The target is a resolvase HTH domain-containing protein from Arcobacteraceae, possibly a single domain of it.

Target sequence: MATRQAHARKMTNQRIKKTKEKIFSCIKGMFAFEYQDSKGNWLISKIAKDTGTSRTTVYKYLKEIK

Starting nanobody (VHH), numbered sequentially like the target: EVQLVESGGGLVQPGGSLRLSCAASGRPLSDFNLAWFRQAPGQEREFVAGISYVNGSTLYADSVRGRFTNSRDNSKNTLYLQMNSLRAEDTAVYYCAAEDVTGDYFGYYGETFTYWGQGTLVTVSS

Computed backbone of the complex, before any changes:
Amino acid sequence: MATRQAHARKMTNQRIKKTKEKIFSCIKGMFAFEYQDSKGNWLISKIAKDTGTSRTTVYKYLKEIK
Amino acid sequence: EVQLVESGGGLVQPGGSLRLSCAASGRPLSDFNLAWFRQAPGQEREFVAGISYVNGSTLYADSVRGRFTNSRDNSKNTLYLQMNSLRAEDTAVYYCAAEDVTGDYFGYYGETFTYWGQGTLVTVSS
């Protein structure tokens, strides 16, 4: 029983790490310009769509930049 | 810990085609934003084409859009650049590069391609 819970926790943690990495790949490096409007504001909905996440999740990780 | 090796460069006539390969070892290419850059003599290195880590979508410089196709084959851990309708101005050394999206670089933004190949020369000439 504990082994099943440990495996589930591990998979959840790996999914969270992967989600964060996907969002950060949209906001740093060479693709960052594709996720900004002409004023430099982040295109939250595009990031969410391309990363397979929610706007709320994207907004949460964008706060880590500031 | 990641090695990138380009191949497929050579001499080609205007209007011709050439396919570049970039074989990677050490880590899967699916871990990276991937790009081709090129540098002609006396010029700054310029972006040519990219493939997104997050969804595999592609980005092209305007000068190559519609003529070049960037792709990857994860089973061979290899990035490709198919170059069609080549022109003299495409003459350059072509580099593949990988941008590690797992790093902790925040704050000041700087484009950081961690791993670069040695380059392969493409000459488009009559």

All structures and outcomes here are predicted by a model, and none has been tested experimentally.

G107N, in CDR3, raises computed binding over the starting design. Neither residue holds a steady target contact, but nearby V101 gains packing and a backbone hydrogen bond to target K28. Binder Y105 replaces F106 against target F24, and binder A35 leaves target M30. Asparagine is less flexible than glycine, so it may act by reshaping the loop. This variant becomes the baseline.

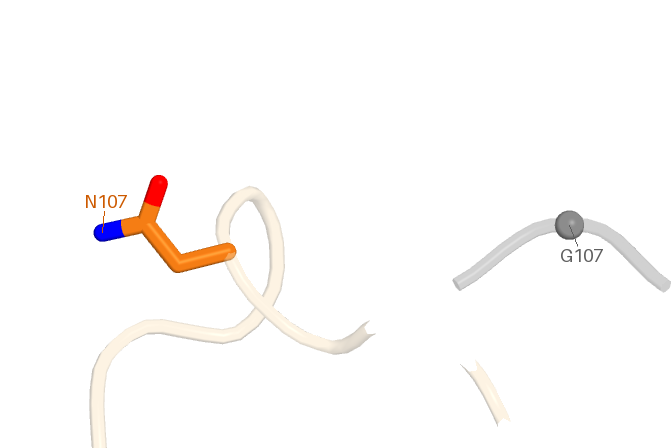
G107N, with the old binder overlaid on the new pose and no target residue near enough to draw; close-ups show old side chains in gray, new ones in orange and target residues in blue. In every panel, a dashed line is a polar contact in that particular model; the text follows the consensus of the predictions, so the two can differ.

E99D+D104Y+F113I leaves computed binding about level. D99 keeps the hydrogen bond to the backbone of target M30 and adds packing there, while Y104 rests on target F24, which the aspartate only grazed. However, I113 loses the phenylalanine's contact with M30, the pose shifts, and binder V101 lets go of target K28. Gains and losses may cancel, and the baseline stays.

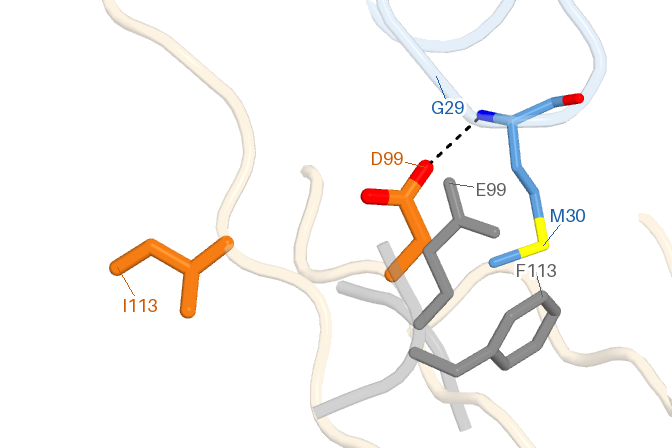
E99D and F113I beside target G29 and M30.

With G50R+G103L+Y105Q, computed binding goes down, and the model cannot place the binder with confidence. In the baseline, G50 in CDR2 skims target M30 and F31, the G103 backbone hydrogen-bonds to target K28, and Y105 lies against target F24, I27, K28 and I65. Crowding at either glycine or loss of the ring could be responsible.

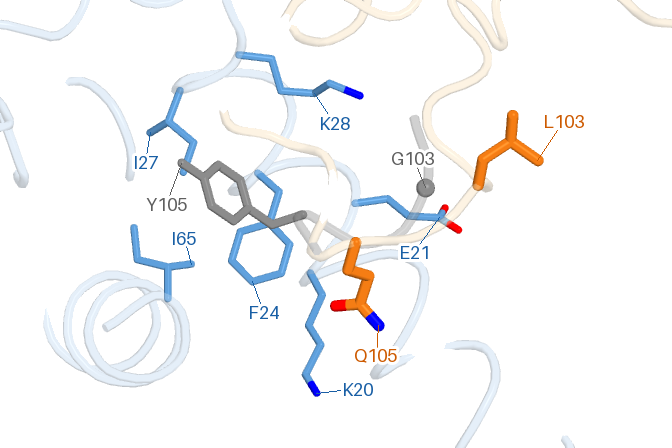
Y105Q and G103L with target K20, E21, F24, I27, K28 and I65.

N33R+V54L+Y108P sends computed binding far down and yields no reliable pose. Baseline N33, in CDR1, touches target F31, V54 sits among target K22, C26, D50 and T51, and Y108 leans on target K28. Two of these side chains grow and proline constrains CDR3, but the effects cannot be separated.

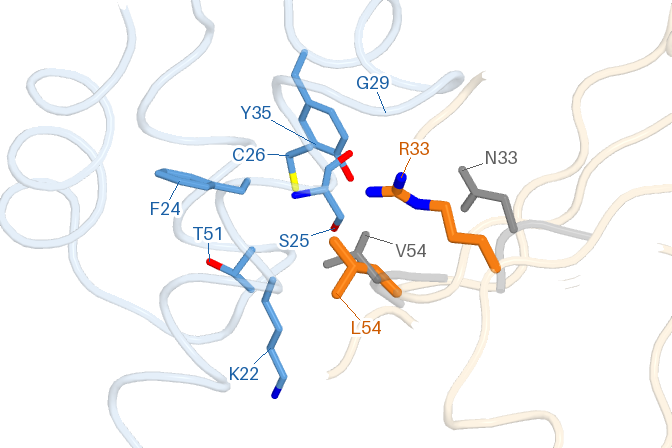
V54L and N33R among target K22, F24, S25, C26, G29, Y35 and T51.

E99D alone causes a large drop in computed binding. The glutamate, in CDR3, packs against target G29 and hydrogen-bonds to the M30 backbone, whereas the variant has no dependable pose. Aspartate made that bond alongside D104Y and F113I, so its shorter reach seems workable only in some loop settings.

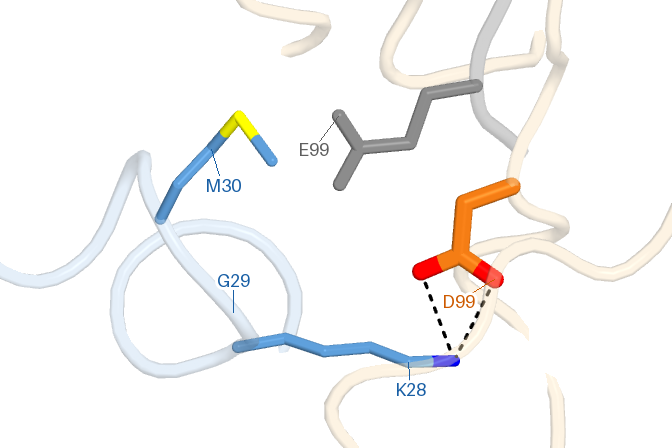
E99D near target K28, G29 and M30.

Computed binding also falls steeply with I51V+S52W+E99D, leaving the pose uncertain. In the baseline's CDR2, I51 brushes target F31 and S52 packs against it. Tryptophan may fit poorly there, but E99D already causes a large drop by itself, so little can be concluded about the other edits.

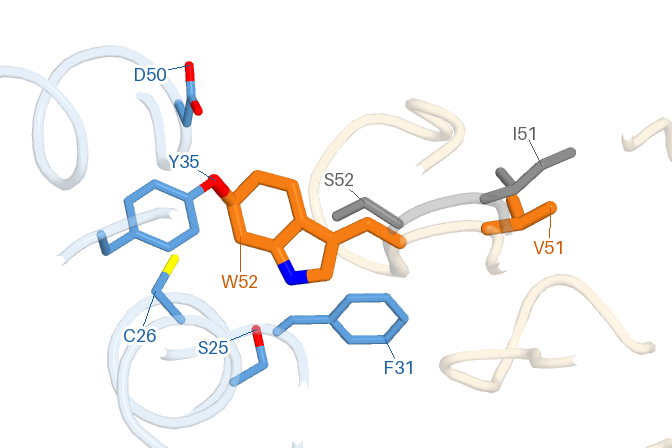
S52W and I51V with target S25, C26, F31, Y35 and D50.

D104S lowers computed binding, and no convincing pose emerges. The aspartate makes only glancing contact with target F24 and K28, so direct contacts do not explain the decline. Serine offers neither its negative charge nor a ring to cover F24.

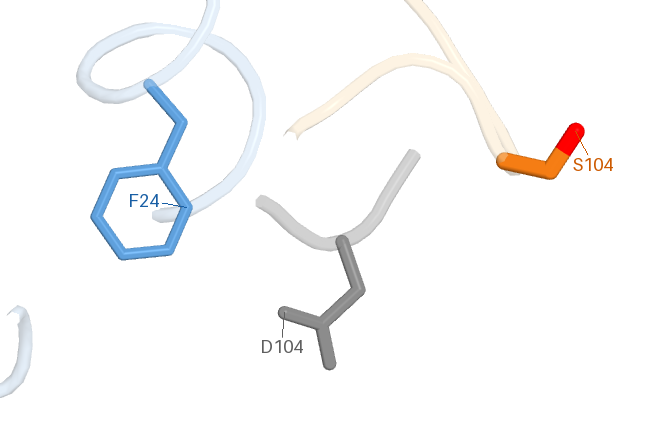
D104S near target F24, with the variant overlaid on the baseline pose.

For E99N, computed binding goes down sharply, with no trustworthy placement. Asparagine removes the glutamate's charge and shortens the side chain that meets target G29 and the M30 backbone. Since charged aspartate also fares badly as a single edit, length probably matters in this version of CDR3.

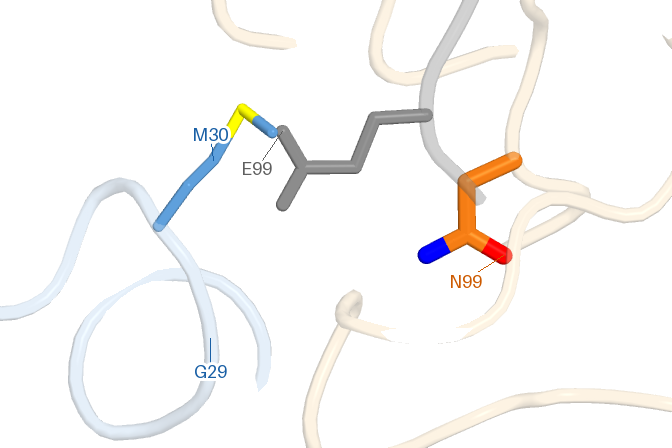
E99N beside target G29 and M30.

Y108E brings computed binding down. The tyrosine packs on target K28, while the glutamate finds no steady partner despite its complementary charge. Binder V101 also loses its packing and hydrogen bond at K28. New contacts from binder A35 to target M30 and from binder T102 to target E21 apparently do not compensate.

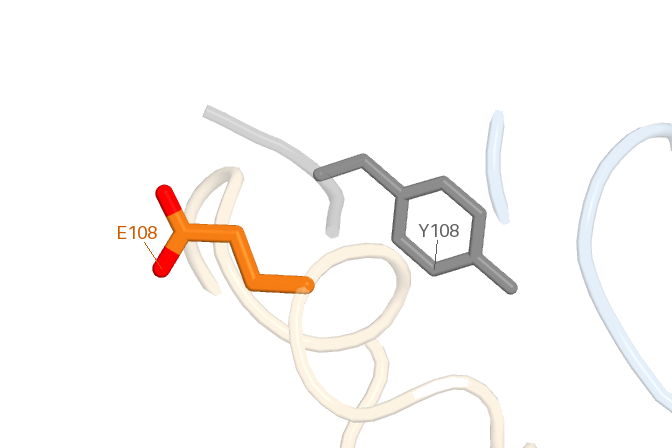
Y108E, with the old binder overlaid on the new pose and no target residue close enough to draw.

A large fall in computed binding follows V54D+T102Q+Y105M, and the pose is unresolved. Aspartate replaces a valine that touches target C26 and D50, which could both bury a charge and bring two acids together. The variant also alters T102, whose backbone bonds to target K28, and removes the Y105 ring. Any of these could contribute.

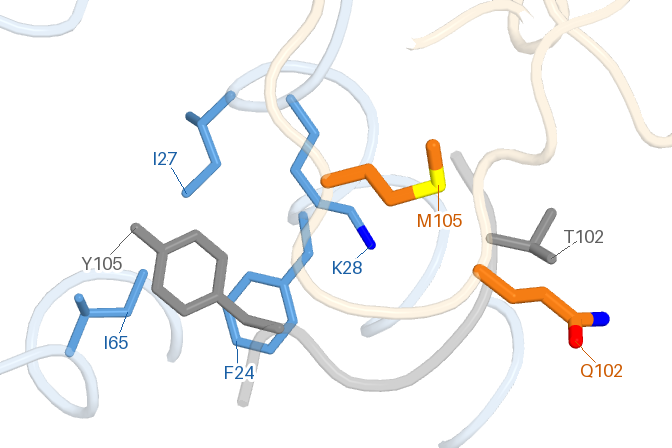
Y105M and T102Q with target F24, I27, K28 and I65, overlaid on the baseline pose.

G50L+L59F+T102D takes computed binding well below the baseline, again without a credible pose. G50 lies near target M30 and F31, and L59 packs on F31, so enlarging both may overcrowd this CDR2 surface. The added charge at binder position 102, whose backbone bonds to target K28, is another possible cause.

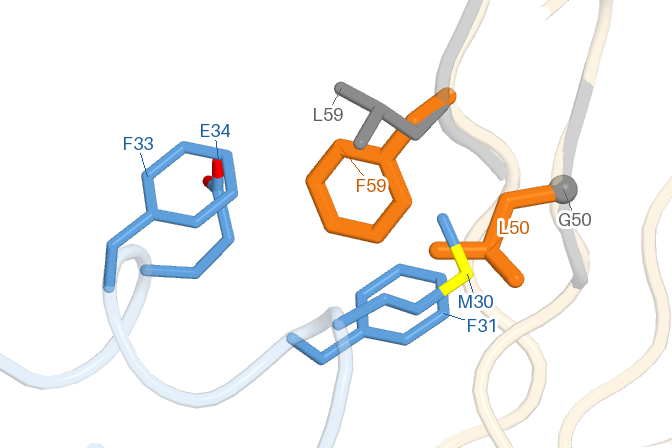
L59F and G50L with target M30, F31, F33 and E34, overlaid on the baseline pose.

Y105W reduces computed binding and leaves the binder's placement in doubt. Tyrosine covers the largely nonpolar patch of target F24, I27, K28 and I65. Tryptophan is aromatic too, which suggests that ring size and shape matter here as well as hydrophobicity.

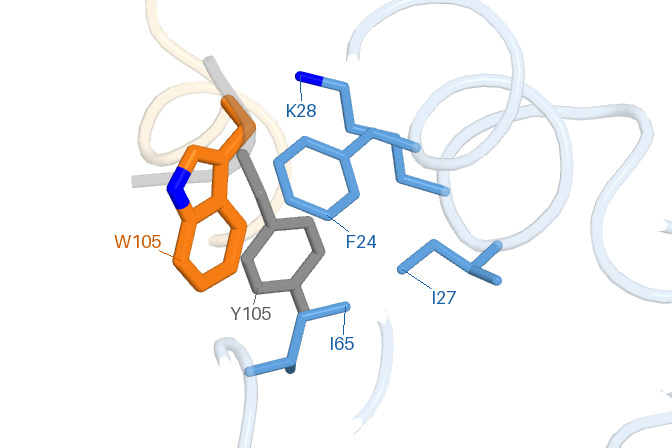
Y105W with target F24, I27, K28 and I65.

Computed binding goes down with Y105E as well. A pose is retained, but the glutamate keeps none of the tyrosine's contacts, consistent with a charged group suiting that patch poorly. Binder Y108 leaves target K28 and framework F47 leaves target M30, although binder A35 and T102 pick up target M30 and E21, respectively.

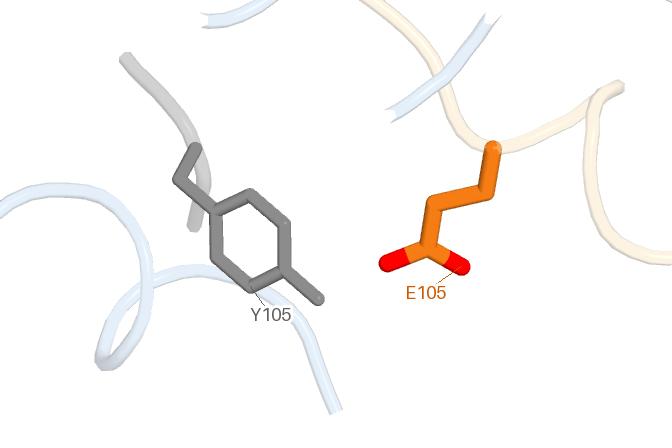
Y105E, with the old binder overlaid on the new pose and no target residue within drawing range.

S52K+E99D+D104Y drives computed binding far up. Where serine only packed on target F31, K52 also lies along target E34 and Y35, forms salt bridges with E34 and D50, and hydrogen-bonds to Y35. These bonds presumably outweigh the like charge of nearby target K46. D99 packs on target G29 and M30 and keeps the backbone hydrogen bond, while Y104 covers target F24 and I65.

Elsewhere, binder A35 gains target M30, F47 moves from M30 to F31, and binder Y108 and F113 lose their contacts with K28 and M30. The earlier level result with E99D+D104Y+F113I points toward the lysine, but that variant also differs at position 113, so no edit is isolated. All three edits enter the baseline.

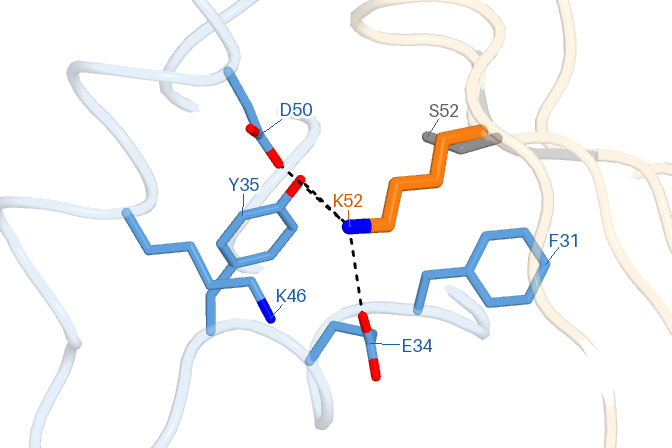
S52K among target F31, E34, Y35, K46 and D50.

F106D makes little difference to computed binding and is not kept. Neither side chain at this CDR3 position contacts the target steadily, which probably explains why such a big chemical change is tolerated. Binder Y109 gains a contact with target K66, to no evident benefit.

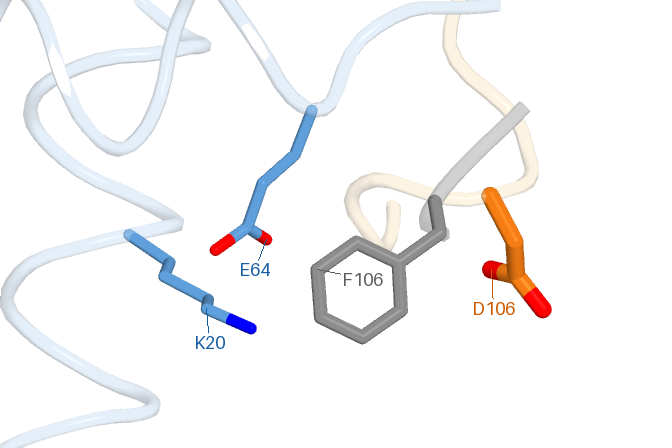
F106D with target K20 and E64.

K52H cuts computed binding drastically, and the model no longer settles on a pose. Histidine is shorter and mostly neutral, so it is poorly equipped to reproduce the lysine's salt bridges to target E34 and D50 and its hydrogen bond to Y35. This single edit supports a central role for K52.

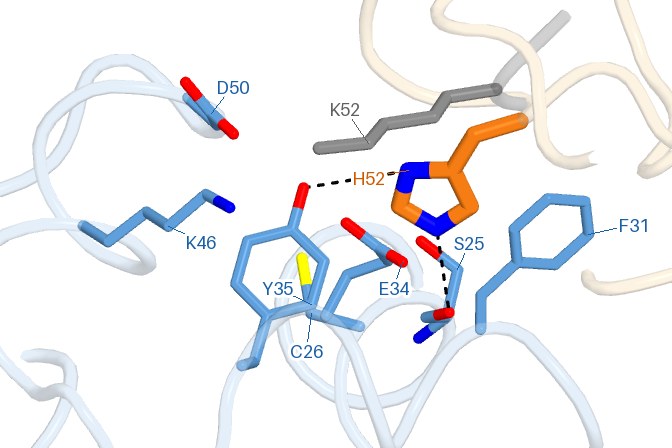
K52H with target S25, C26, F31, E34, Y35, K46 and D50.

With I51M+L59R+F106Y, computed binding is essentially unchanged. M51 grazes target F31 as isoleucine did, and position 106 still has no steady contact. R59 forms a salt bridge with target E34 but gives up the leucine's packing on F31, and binder K52 stops packing on E34. This looks like an even trade, and the baseline stands.

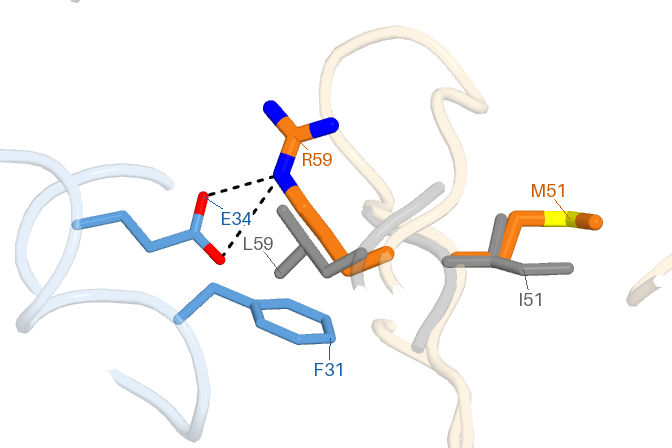
L59R and I51M beside target F31 and E34.

The best design overall is the baseline carrying S52K+E99D+D104Y+G107N. Its computed binding is far above that of the start, and its predicted interface is moderately confident.

Final sequence: EVQLVESGGGLVQPGGSLRLSCAASGRPLSDFNLAWFRQAPGQEREFVAGIKYVNGSTLYADSVRGRFTNSRDNSKNTLYLQMNSLRAEDTAVYYCAADDVTGYYFNYYGETFTYWGQGTLVTVSS

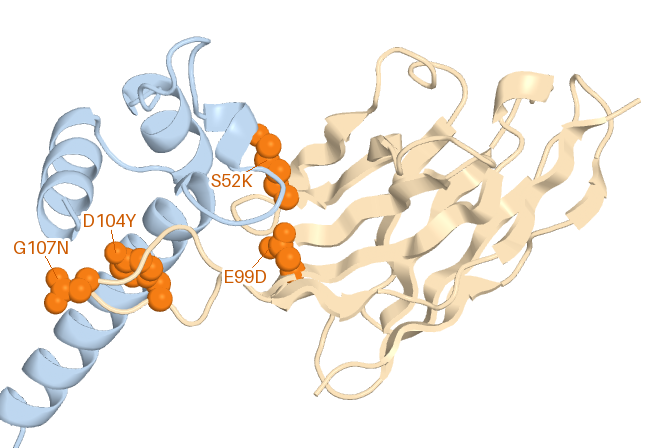
The final complex, with the target in pale blue, the binder in pale orange and side chains that differ from the start as orange spheres.

Against this target, the predictions favor a long, positively charged side chain at binder position 52, reaching target E34, Y35 and D50. Around it, binder N33, A35, F47 and L59 enclose target M30 and F31, while Y53 meets target S25 and the small, nonpolar V54 fits among target K22, C26, D50 and T51.

In CDR3, they favor asparagine over glycine at 107, an acid at 99 bonded to the target's M30 backbone, and V101 and T112 against target K28. Target F24 and I65 suit a tyrosine, supplied by binder position 105 in the earlier baseline and by 104 in the final design. Position 106 tolerates very different side chains.

The predictions argue against histidine at 52, shortening E99 on its own, and, in the earlier baseline, serine at 104, replacing Y105 or placing glutamate at 108. Bulky residues at 50 and replacements of V54 also look unfavorable, though they appear only in combination with other edits.